Side-chain swaps in a minibinder against a GCN5-related N-acetyltransferase

Target, a GCN5-related N-acetyltransferase from Arcanobacterium: MKSLDSCVPATIAGYSVRIPPVSWAGRIADFDRGAFGRDAWPESLWRDELGGAERTYLLLEDEPDPLRSLGEIVAVGGVSYYDDAEILTIAVSPHFRRRGIGHQLLAALLNIAEFYGANRAFLEVRAAHKGVQKMYADAGFRQIAVRKRYYSDDDAVVMLRES

Starting minibinder: MTREELLEVLRELHERNPFAEYLFLGPDGVVLFTSPEDAAEHFEDPEDIEAAIDMLESGRTSVELSGGVRFYYRPKRFPKPAA

All structures and binding effects here are computed, and would take experiments to confirm.

1. The first variant combines Y72F and K80R. On the binder's fourth strand, Tyr72 lies against target Asp84, Arg120 and Phe122, hydrogen bonding to Arg120; loop residue Lys80 meets target Trp41, Leu88 and Tyr150. Computed binding goes up, making this the current lead. Phe72 keeps its packing without the hydroxyl, and Arg80 adds a salt bridge to target Glu86, a plausible source of the gain.

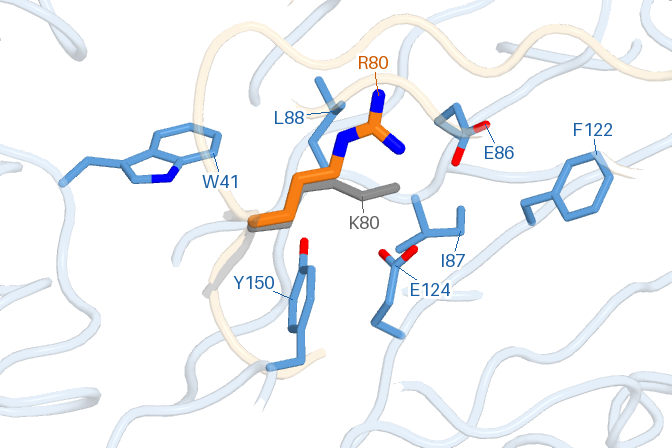
K80R near target Trp41, Glu86, Leu88 and Tyr150, with the old side chain gray, the new one orange and target residues blue. Throughout, dashed lines are the polar contacts of just the one model drawn; the text follows the consensus of the predictions, so the two can differ.

2. K76H and A82M alter the binder's tail. Lys76 pairs with target Glu124 and hydrogen bonds to Tyr150, while Ala82 touches target Arg126 and Tyr151. The variant is a far poorer predicted binder. His76 offers Glu124 only a hydrogen bond, and Met82 finds no lasting partner. Lost charge or added bulk could be responsible.

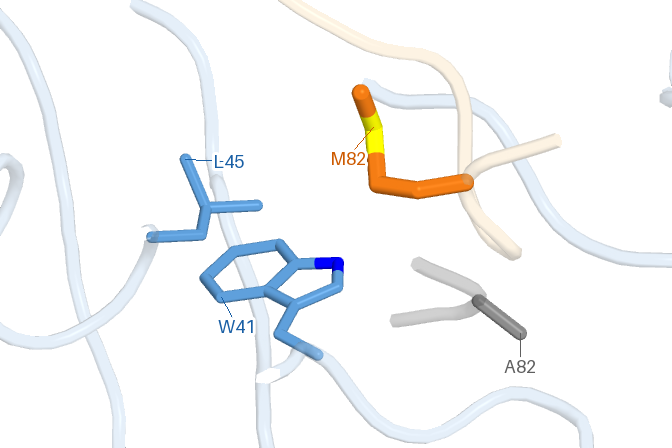
A82M with target Trp41 and Leu45, the old binder superimposed on the new pose.

3. L32N and R70N change two binder strands, where Leu32 rests on target Ala145 and Arg70 lies along target Arg120 despite their like charges. Computed binding drops sharply. Both asparagines only graze these partners, and binder Arg80 loses its bridge to target Glu86. Short polar side chains probably cover these surfaces poorly.

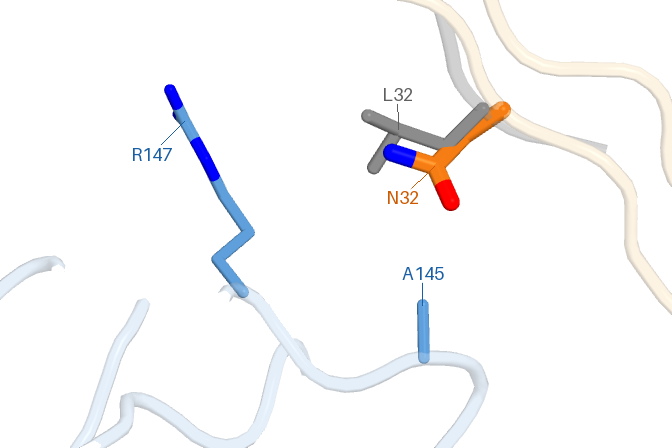
L32N beside target Ala145 and Arg147.

4. L32H replaces the same leucine beside target Ala145, and P79D replaces a tail proline that touches target Tyr150 and bonds through its backbone to Trp41. The pair is predicted to impair binding severely. His32 reaches target Ala145 and Arg147, but Asp79 loses the Trp41 bond and scarcely meets Tyr150. Neighboring contacts also shift, suggesting an unfavorable rearrangement of the tail.

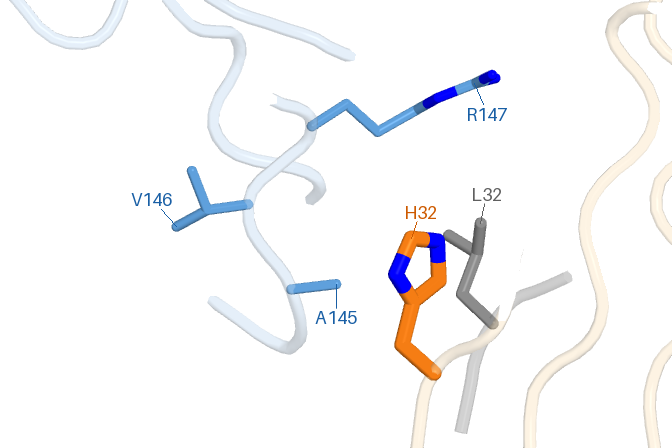
L32H beside target Ala145, Val146 and Arg147.

5. Next come the strand swaps E21R and R74L. Binder Glu21 forms a salt bridge with target Arg147; binder Arg74 bridges to target Glu86 and Glu124 and leans on Phe122. Computed binding goes down. Arg21 takes over both acids but sits near the positive Arg147, while Leu74 retains only Phe122. The positive charge may be better placed at position 74.

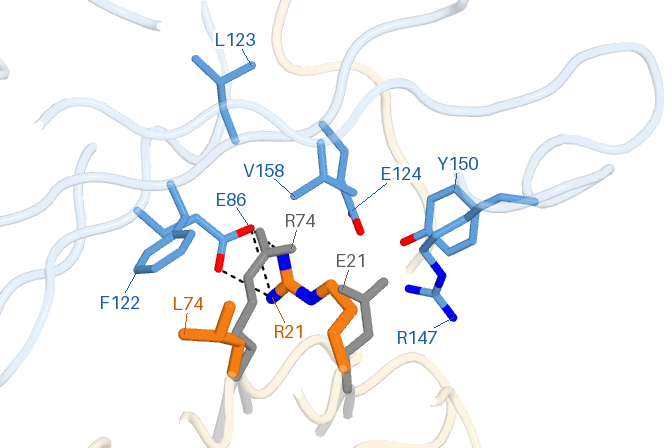
E21R and R74L among target Glu86, Phe122, Glu124 and Arg147.

6. L32G removes the side chain covering target Ala145, and K76R replaces the lysine paired with target Glu124. This is a much poorer predicted binder. It has no reliable modelled placement, so contacts cannot explain the result, though glycine often destabilizes a strand.

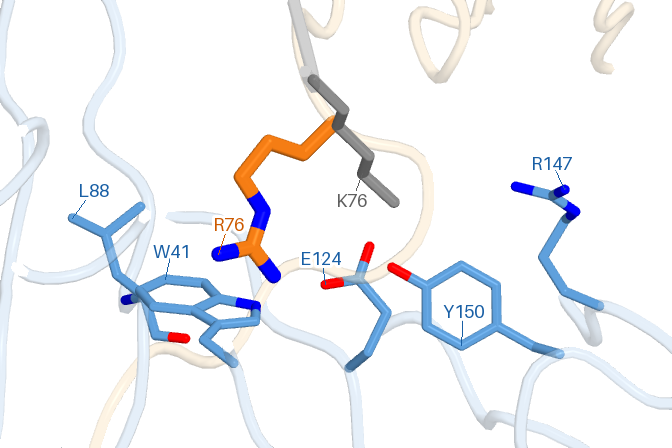
K76R near target Glu124, Arg147 and Tyr150, the variant superimposed on the earlier design's pose.

7. R70F and R80M make two binder arginines hydrophobic. Arg70 adjoins target Arg120, and Arg80 lies against target Trp41 and Leu88 while pairing with Glu86. Computed binding falls steeply. Phe70 hardly reaches Arg120, and Met80 merely brushes target Trp41, Tyr150 and Tyr151. Position 80 seems to need charge as well as length, although the two effects cannot be separated.

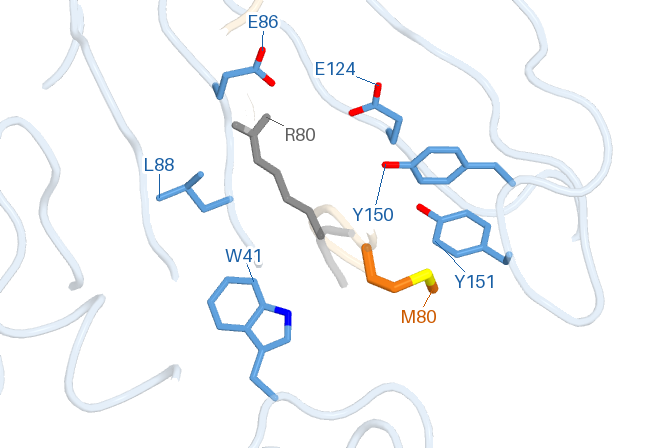
R80M near target Trp41, Glu86, Leu88 and Tyr150.

8. G59W and F78V affect separate binder loops. Gly59 lightly touches target Tyr82, and Phe78 sits against target Leu45. The swaps are predicted to impair binding greatly. Trp59 gains little contact for its size, Val78 leaves Leu45, and binder Arg80 lets go of target Glu86. Valine may be too short to hold the tail in place.

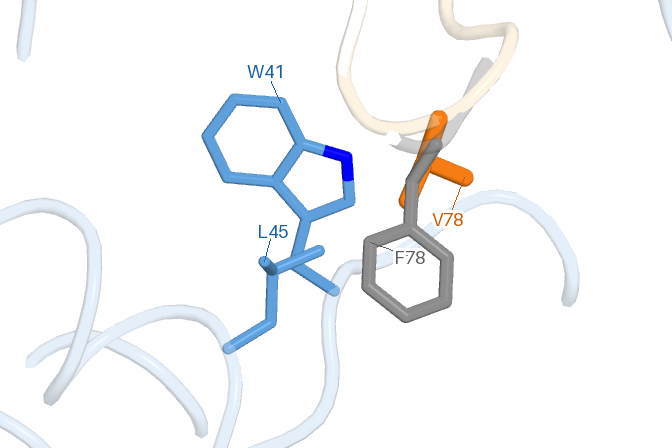
F78V beside target Trp41 and Leu45.

9. R11A changes a residue in the binder's first helix with no persistent target contact, while R70K changes the neighbor of target Arg120. The result is a poorer predicted binder. Ala11 likewise has no partner, and Lys70 keeps the like charge near Arg120 without the packing. Arginine's flat end group may suit this spot better, though an effect on the helix is also possible.

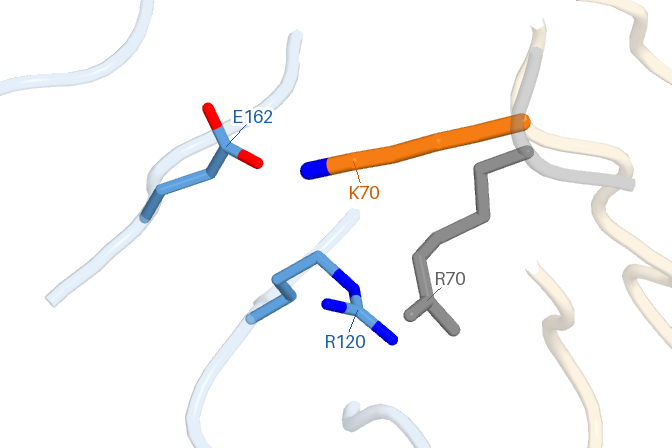
R70K near target Arg120 and Glu162.

10. F72D and R74K both lie on the binder's fourth strand. Phe72 covers target Asp84, Arg120 and Phe122, and Arg74 pairs with target Glu86 and Glu124. Computed binding goes far down. Asp72 gives up the packing and brings negative charge close to Asp84, a likely repulsion. Lys74 still meets Phe122 but bridges only to Glu86.

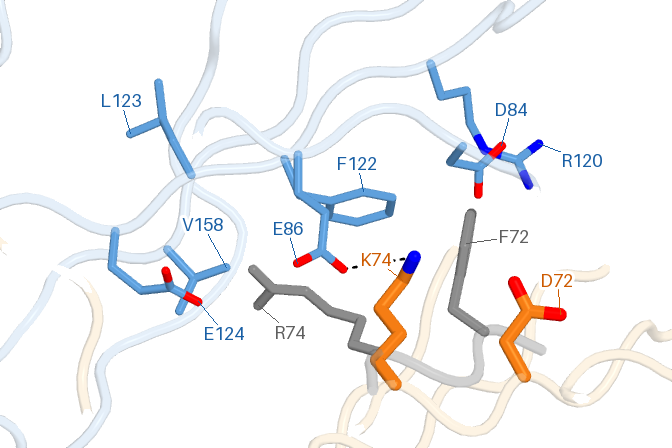
F72D and R74K among target Asp84, Glu86, Arg120, Phe122 and Glu124.

11. T61Y and R80F put rings into binder loops. Thr61 hydrogen bonds to target Asp83 and Asp84, while Arg80 engages target Trp41, Glu86, Leu88 and Tyr150. Predicted binding is heavily impaired. Tyr61 lies against target Tyr82 and Asp83 without those hydrogen bonds, and Phe80 makes only glancing contacts. The rings apparently cannot repay the lost polar interactions.

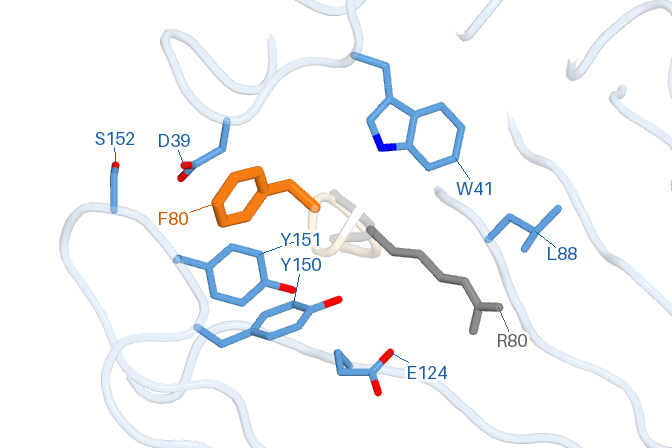
R80F near target Trp41, Leu88, Tyr150 and Tyr151.

12. F78Y adds a hydroxyl to the ring touching target Leu45. A83G trims the binder's terminal residue, which touches target Tyr136 and shares a backbone hydrogen bond with Glu124. Computed binding stays about level, and the current lead stands. Tyr78 adds target Pro42, and Gly83 bonds to the backbone of target Ile90 instead. Contacts lost at target Asp84 and Arg126 may offset any gain.

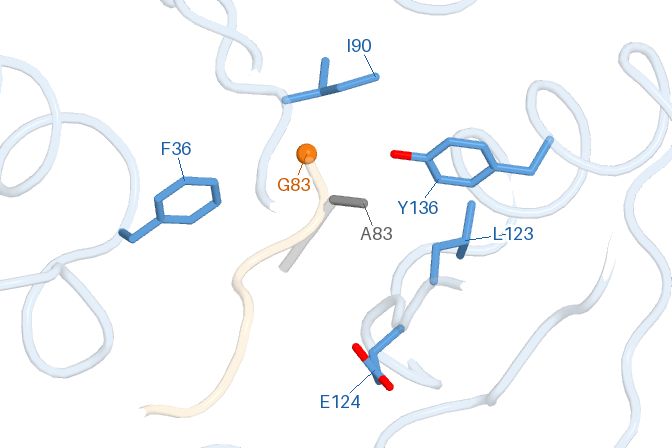
A83G near target Ile90, Glu124 and Tyr136.

13. E21F is paired with A83G. Binder Glu21 bridges to target Arg147 but lies near the negative Glu124; binder Ala83 meets target Glu124 and Tyr136. The variant is a better predicted binder, and both swaps enter the current lead. Phe21 settles against target Arg147 and Val158, Gly83 hydrogen bonds to target His129, and binder Phe19 and Leu23 gain packing, although hydrogen bonds to target Asp84 disappear. Since A83G also appeared in a neutral variant, the added nonpolar contact at position 21 is the likelier cause.

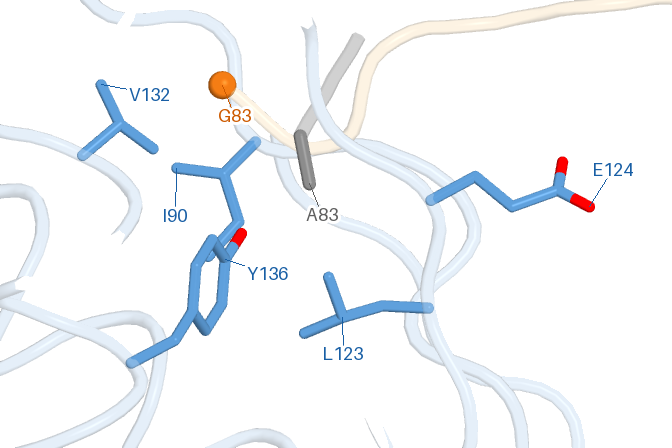
A83G near target Ile90, Glu124, Val132 and Tyr136.

14. F78Y and P79K change adjacent tail residues, which touch target Leu45 and the target's Tyr150 and Tyr151, respectively. Together they are predicted to improve binding, and both are carried forward. Tyr78 spans target Trp41 and Leu45. Lys79 keeps both tyrosine contacts and hydrogen bonds to the Tyr150 backbone, while binder Arg80 gains a bond to the backbone of target Asp39. These bonds may explain the gain, but neither swap is tested alone.

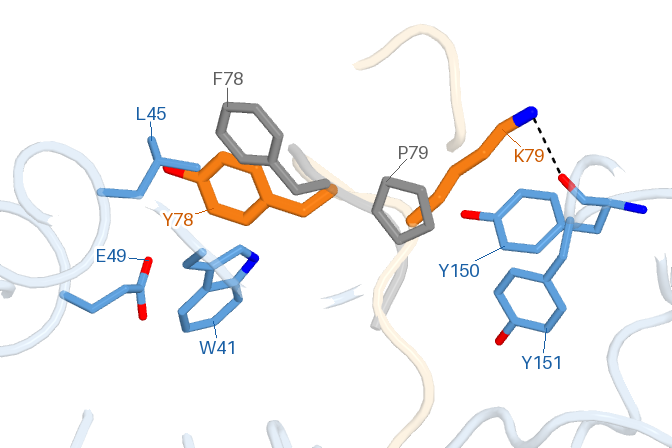
F78Y and P79K among target Trp41, Leu45, Tyr150 and Tyr151.

15. F19Y alters a binder loop residue that touches target Tyr150 and bonds through its backbone to Arg147; F33K alters a strand residue with no stable target partner. Computed binding is essentially unchanged, and neither swap is kept. Tyr19 repeats the old contacts and Lys33 adds none, which probably explains the similar result.

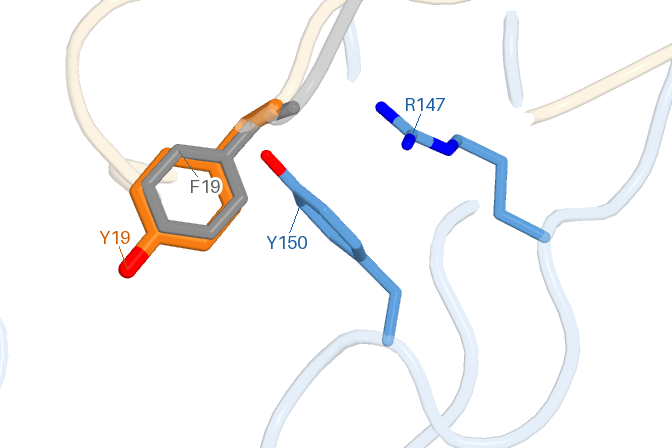
F19Y beside target Arg147 and Tyr150.

16. A20Q and G59V enlarge two binder loop residues. Ala20 just reaches target Arg147, and the Gly59 backbone now hydrogen bonds to target Tyr82. Computed binding goes down by a wide margin. The modelled complex is too uncertain to reveal why; these loops may need small residues to keep their shape.

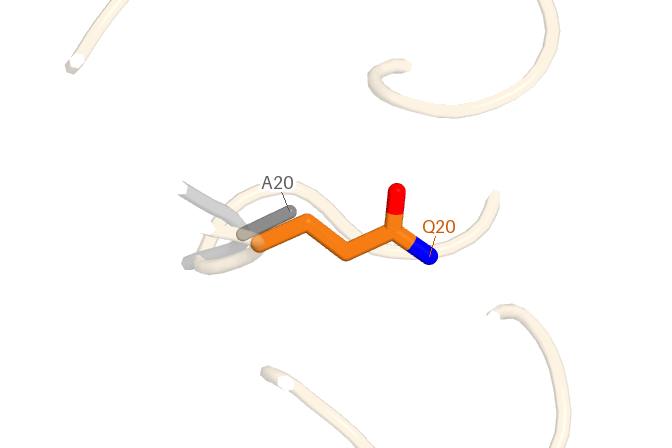
A20Q, the variant superimposed on the earlier design's pose, with no target residue near enough to draw.

The best design is variant 14, a far better predicted binder than the start, carrying E21F, Y72F, F78Y, P79K, K80R and A83G.

Final sequence: MTREELLEVLRELHERNPFAFYLFLGPDGVVLFTSPEDAAEHFEDPEDIEAAIDMLESGRTSVELSGGVRFFYRPKRYKRPAG

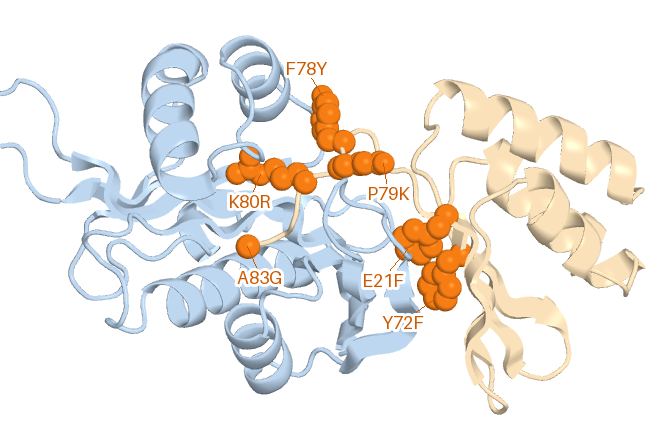
The final complex, with the target pale blue, the binder pale orange and side chains that differ from the start as orange spheres.

The predictions favor a binder with hydrophobic strand residues: Phe21 against target Arg147 and Val158, Leu23 against Phe122 and Ile144, Leu32 against Ala145, and Phe72 against Arg120 and Phe122. They also favor long positive side chains facing the target's acids, with binder Arg74 and Lys76 at the Glu86 and Glu124 patch, and binder Arg80 paired with target Asp32 in the final model. In the tail, an aromatic residue at 78 suits target Trp41 and Leu45, and lysine at 79 suits target Tyr150 and Tyr151.

Because the swaps come in pairs, the warnings are tentative. On the binder, the predictions disfavor removing positive charge at 74, 76 or 80, placing aspartate at 72 or 79, shrinking 78, replacing Leu32, Thr61 or Arg70, and enlarging the small residues at 20, 59 or 82.